Antibody Fv mutations against the CRISPR protein Cmr5

A helical glutamine sat at the heart of this site on Cmr5, a bacterial type III-B CRISPR protein, flanked by lysines, arginines and a proline-rich loop. All effects on binding, like the structures, were computed rather than measured.

Target: MDAPTFENLDLACARVGKTIAERPSKELENLITSALTVLEEQGIYALFLFLKTRGGSGEGEKVTKKIYKFLQQTPQQAPLLPDNADVFTSLQRMAKDLDKLLLARDLVRQTLVYARYHARVPQNSEVRT

Starting Fv: VH: QVQLVQSGAELKKPGSSVKVSCKASGYTLTYSQINWVKQAPGQGLEWIGRINYNTGNTHYNQDFKDKATLTVDKSTNTAYMELSSLRSEDTAVYYCARDSVLDGEDWGQGTLVTVSS VL: DIQMTQSPSTLSASVGDRVTITCKASENIYSSVSWYQQKPGKAPKLLIYGANDLQTGVPSRFSGSGSGTDFTLTISSLQPDDFATYYCGQDWTQSITFGQGTKVEVK

Computed backbone of the complex, before any changes:
Amino acid sequence: MDAPTFENLDLACARVGKTIAERPSKELENLITSALTVLEEQGIYALFLFLKTRGGSGEGEKVTKKIYKFLQQTPQQAPLLPDNADVFTSLQRMAKDLDKLLLARDLVRQTLVYARYHARVPQNSEVRT
Amino acid sequence: QVQLVQSGAELKKPGSSVKVSCKASGYTLTYSQINWVKQAPGQGLEWIGRINYNTGNTHYNQDFKDKATLTVDKSTNTAYMELSSLRSEDTAVYYCARDSVLDGEDWGQGTLVTVSS
Amino acid sequence: DIQMTQSPSTLSASVGDRVTITCKASENIYSSVSWYQQKPGKAPKLLIYGANDLQTGVPSRFSGSGSGTDFTLTISSLQPDDFATYYCGQDWTQSITFGQGTKVEVK
Repeated sequence: MDAPTFENLDLACARVGKTIAERPSKELENLITSALTVLEEQGIYALFLFLKTRGGSGEGEKVTKKIYKFLQQTPQQAPLLPDNADVFTSLQRMAKDLDKLLLARDLVRQTLVYARYHARVPQNSEVRT
Repeated sequence: QVQLVQSGAELKKPGSSVKVSCKASGYTLTYSQINWVKQAPGQGLEWIGRINYNTGNTHYNQDFKDKATLTVDKSTNTAYMELSSLRSEDTAVYYCARDSVLDGEDWGQGTLVTVSS
Repeated sequence: DIQMTQSPSTLSASVGDRVTITCKASENIYSSVSWYQQKPGKAPKLLIYGANDLQTGVPSRFSGSGSGTDFTLTISSLQPDDFATYYCGQDWTQSITFGQGTKVEVK
């Protein structure tokens, strides 16, 4: 992946991040914060495991579906998870290519950073969702 | 406005085949997966399969594995579904539906395929 | 495959009524359910995704709820435009399955 396509990919991350946090809440913000820690400490496979069952109303599953769909369709020229297998099978196949793995981690990290900002936008920090 | 436009109605004899097209109007189908759905007369919706538009990779409902073949043609911005060995129970309206993480979900208008002797 | 059992199959209602349609999954699908509206001769239209997320452009009188195996679509005050057939669909697995539909017709 080269530098010119990274600028366009940042916009894509911002757009997906916004859709993840269309309904901001403290619960979602906390979930995303925990997800970012899991991603950084344990990697992308662990992130998807963490998200699959987290969140009171299925928020982890919703985040999972958005991120998986994003990686199935991005980058436009060569999507990172190009097959239609289950997410864990797809991740195992991608992990055999270090450049793709590193890009996927960067895209997911940036998307979750944007989503966390959007989850914080209401300044009602005392309200639990 | 962006729309998915499907090919017109088909009247076919048993044993023949048909190829239904699904073309995006107004932009390319990048960032998309295309689902195909069957609706027999008076019946509900049945998922046939899905194709990743950019890679051509497919996933089929097991009931349609030997019936349907999904393809894409990026040069014409078109997805296709081919039905083989047509029988009367294949008479239905067939829909394509686009699923894009960036642009949401769109449905074609449907294509009636009638199989009769 | 995950089966989606939808009820009732037909529902008679008047404008202004609160309408509730249910959908039950044969196994846990978390929140991976969508609700569709279909009018005769038209393609299905997505109303709700993720069990309770309203699709852009869909009136706020439509809402979804539930998680796990039991899901509900609610129309808070039925309008003339809402007489249609409604479907739930799951996509928790890589294979999509739909409920059999609920026809909402004028009383």

Numbering is sequential along each chain; binder residues carry VH or VL, and all others are the target's. The glutamine, Q73, initially hydrogen-bonded to the backbone of VH D99 and VH V101 in CDR-H3. Each variant was built on and compared with the best design so far, called the working design.

The first variant was VH S32G in CDR-H1, where serine only grazed Q73. It was predicted to bind better and became the working design. Glycine also just grazed Q73, and some packing elsewhere disappeared, so the contacts did not explain the gain. The loop may have benefited from extra room or backbone freedom.

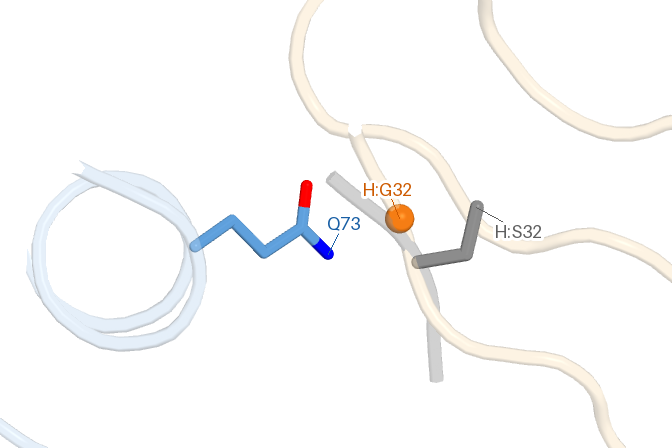
VH S32G beside Q73, with the old side chain gray, the new one orange and target residues blue. Dashes in these pictures mark polar contacts in a single prediction; the description keeps to bonds found in a majority of the models.

VH N54D changed a CDR-H2 asparagine that packed against Q76 and hydrogen-bonded to its backbone. Predicted affinity was much lower. Aspartate kept the packing but lost the bond, probably because a carboxylate cannot donate hydrogen to a backbone carbonyl as an amide can.

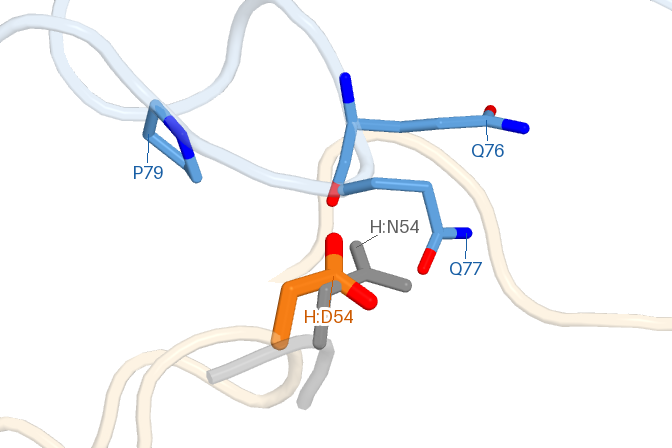
VH N54D with Q76, Q77 and P79.

VH G32L put leucine in place of the glycine at the edge of Q73. The mutation was predicted to be strongly deleterious. Leucine barely reached Q73, while R15 lost its hydrogen bond to the VH L102 backbone and its salt bridge to VH D103. The added bulk may have displaced neighboring CDR-H3.

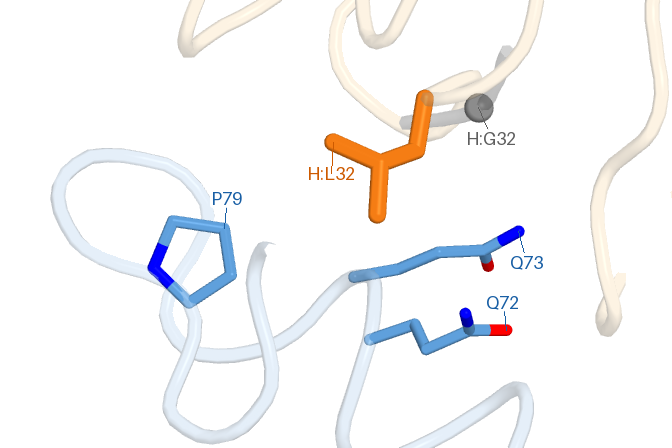
VH G32L with Q72, Q73 and P79.

VL S32W/Q94E replaced a CDR-L1 serine lying against K65 and a CDR-L3 glutamine that hydrogen-bonded to Q72 and packed on N84 and A85. This variant was predicted to bind far worse. No reliable complex emerged, so crowding by tryptophan and an unsuitable charge on glutamate both remained possible causes.

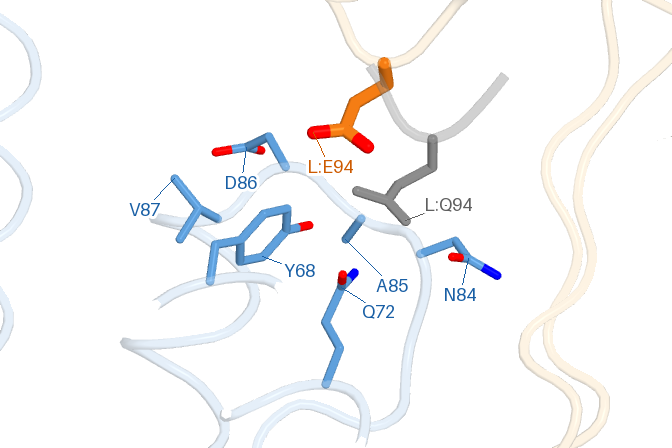
VL Q94E with Y68, Q72, N84, A85, D86 and V87.

In CDR-H1, VH T30N exchanged a threonine resting against Q76. Predicted affinity hardly moved, and threonine stayed. Asparagine formed a hydrogen bond to Q76, which perhaps only replaced bonds both amides could make with water.

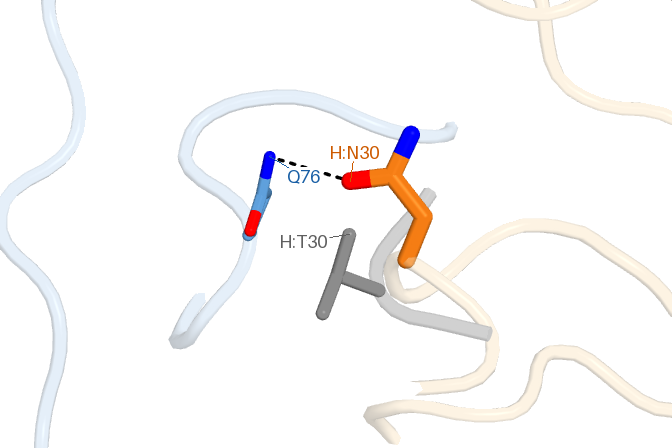
VH T30N beside Q76.

VH G32T/D103F altered the glycine near Q73 and the CDR-H3 aspartate salt-bridged to R15. Together they were predicted to be highly deleterious. The binder's placement became uncertain. Phenylalanine could not supply the charge pairing, and threonine may have crowded CDR-H1, but their effects could not be separated.

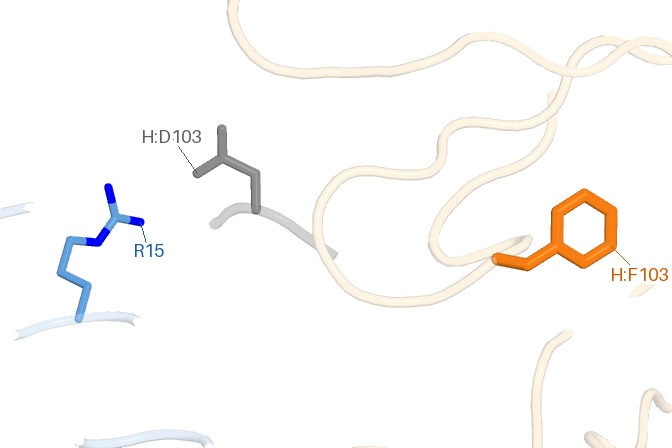
VH D103F near R15, with the variant superposed on the earlier design's pose.

VH Q33F swapped a CDR-H1 glutamine that scarcely touched Q73. Predicted affinity was higher, and the mutation joined the working design. The ring packed against Q72 and D83, and VH N52 gained a hydrogen bond to D83, although VH N57 lost its bond to the P82 backbone. Phenylalanine probably covered surface that glutamine had left unused.

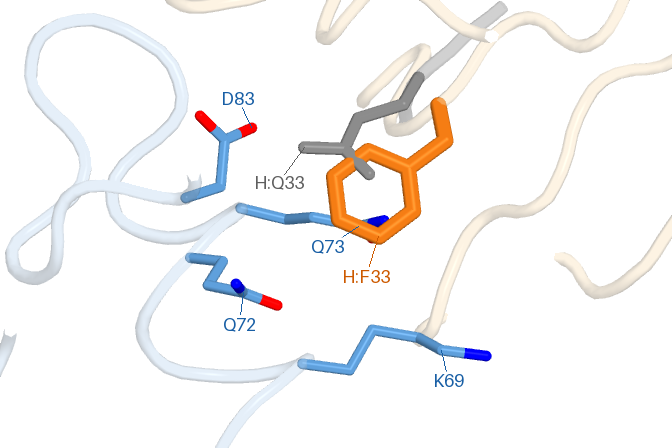
VH Q33F with K69, Q72, Q73 and D83.

VH L29D replaced a CDR-H1 leucine in marginal contact with T5 and Q76. The change was predicted to be neutral and was not kept. Aspartate only skimmed R15 and Q76, apparently too peripheral to form a salt bridge.

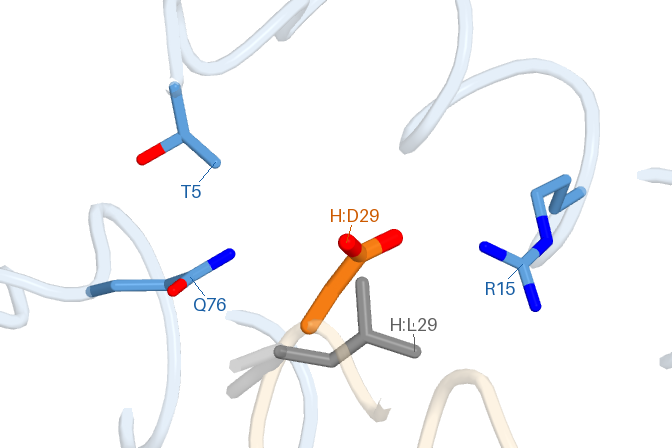
VH L29D with T5, R15 and Q76.

Next, VH S100T added a methyl group to a CDR-H3 serine that brushed Q73. The variant was predicted to bind about as well, leaving the working design unchanged. Threonine only brushed K69 and Q73, so the methyl probably buried little surface.

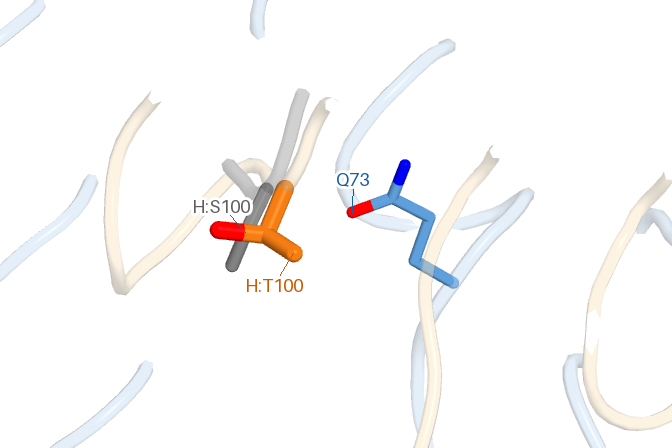
VH S100T beside Q73.

VH H59A and VL Y49V came together. The CDR-H2 histidine had hydrogen-bonded to the D83 backbone and packed on N84, while the framework tyrosine barely met E22 and K66. Predicted affinity was similar, and neither was retained. Alanine still touched N84, and valine had no steady contact. Several D83 contacts vanished, perhaps offset by new hydrogen bonds from VH N57 to the P82 backbone and from the VH T58 backbone to N84.

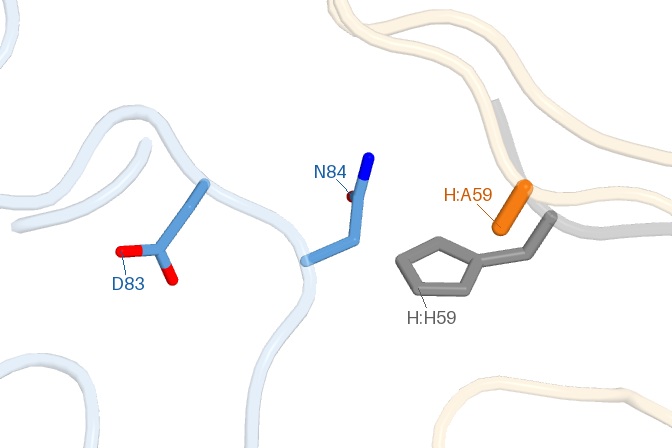
VH H59A with D83 and N84.

VH F33L substituted leucine for the ring packed against Q72 and D83. It was predicted to bind worse. Leucine made only glancing contact with Q72, Q73 and N84, and CDR-H2 traded bonds to D83 for bonds to the P82 backbone. Hydrophobicity alone seemed insufficient without the ring's reach and flat face.

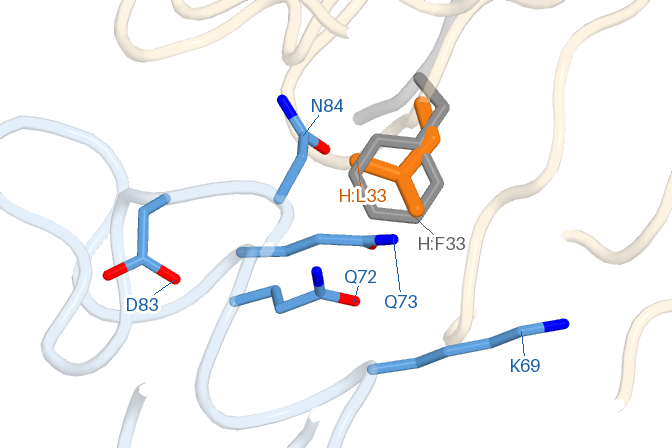
VH F33L with K69, Q72, Q73, D83 and N84.

VH N57T with VL S32Y changed a CDR-H2 asparagine hydrogen-bonded to D83 and the serine now hydrogen-bonded to K65. The pair was predicted to be neutral and was set aside. Threonine bonded to the P82 backbone and packed on D83, while tyrosine lay against K65. The new contacts may simply have balanced the old, and an aromatic ring evidently could fit beside K65.

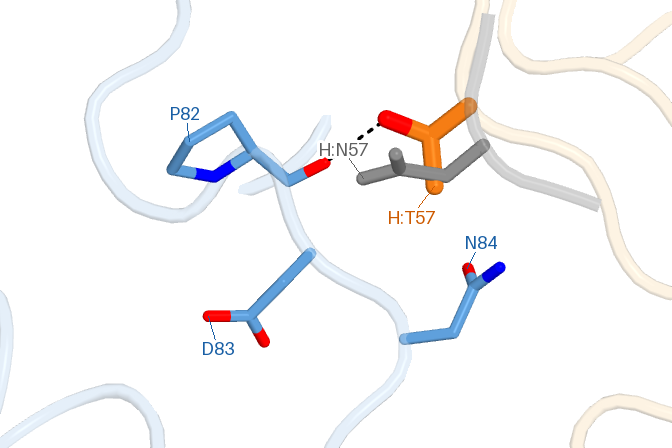
VH N57T with P82, D83 and N84.

VL S32D/S95T changed the same K65-bonded serine and a CDR-L3 serine with no steady target contact. This variant had higher predicted affinity and became the working design. Aspartate packed against K65 and formed a salt bridge, while threonine stayed off the target. VH F33 shifted from D83 toward Q73, and VH Y31 reached E7. Charge pairing was the likeliest explanation, though neither mutation was tried alone.

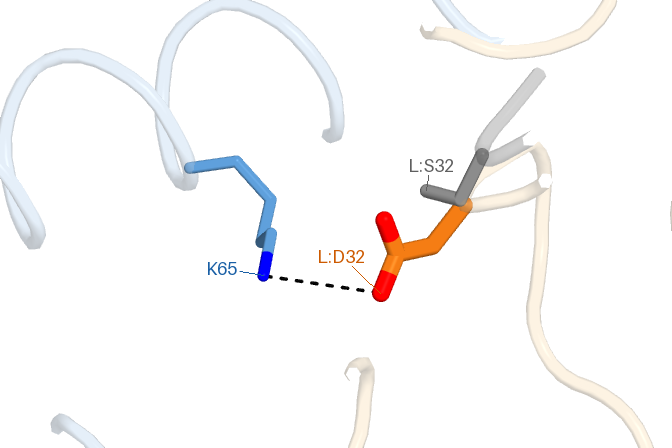
VL S32D beside K65.

VH S100R and VL Y49H replaced the serine skirting Q73 and the tyrosine skirting E22 and K66. Predicted affinity was lower, and both were dropped. The new residues remained marginal, but VH Y31 lost E7, VH F33 lost Q73, and VL D53 came near the like-charged E22. Those shifts may explain the decline, but could not be assigned to either mutation.

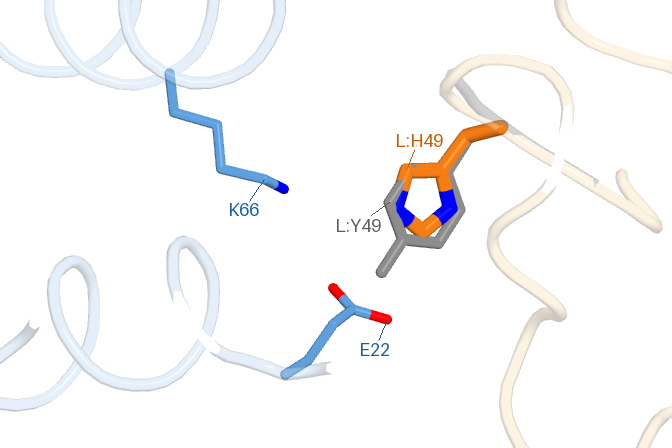
VL Y49H with E22 and K66.

The best design overall carried VH S32G/Q33F and VL S32D/S95T. It was predicted to bind far better than the starting Fv, with a confidently modelled interface.

Final Fv: VH: QVQLVQSGAELKKPGSSVKVSCKASGYTLTYGFINWVKQAPGQGLEWIGRINYNTGNTHYNQDFKDKATLTVDKSTNTAYMELSSLRSEDTAVYYCARDSVLDGEDWGQGTLVTVSS VL: DIQMTQSPSTLSASVGDRVTITCKASENIYSDVSWYQQKPGKAPKLLIYGANDLQTGVPSRFSGSGSGTDFTLTISSLQPDDFATYYCGQDWTQTITFGQGTKVEVK

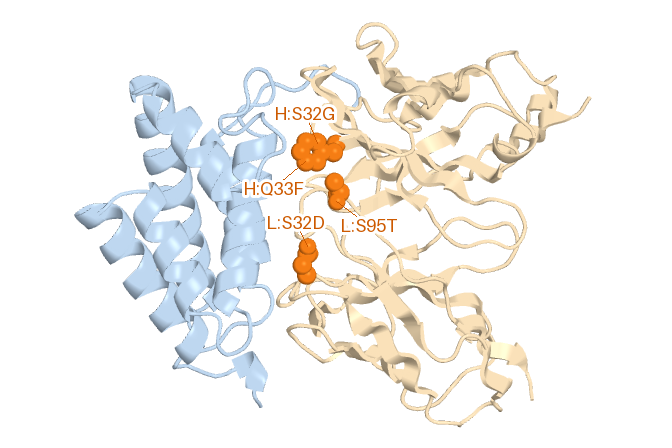
The final complex, with the target pale blue, the binder pale orange and side chains that differ from the start as orange spheres.

The predictions favored a binder that met the target's basic residues with carboxylates: VH D99 at K69, VH D103 at R15, VL D53 at R23 and K62, and VL D32 and VL D91 at K65. At the center, CDR-H3 backbone bonds held Q73, and VH V101 packed among V16, K69, F70 and Q73. Most of these contacts were inferred to matter from the structures, without being tested by mutation.

Around that core, the predictions preferred glycine at VH 32, an aromatic ring at VH 33 against Q72 and Q73, and a neutral amide at VH 54 beside Q76. They argued against bulk at VH 32, leucine at VH 33 and aspartate at VH 54, and against the combinations VL S32W/Q94E, VH G32T/D103F and VH S100R with VL Y49H. The substitutions tried at VH 29, 30, 57 and 59 offered no predicted gain.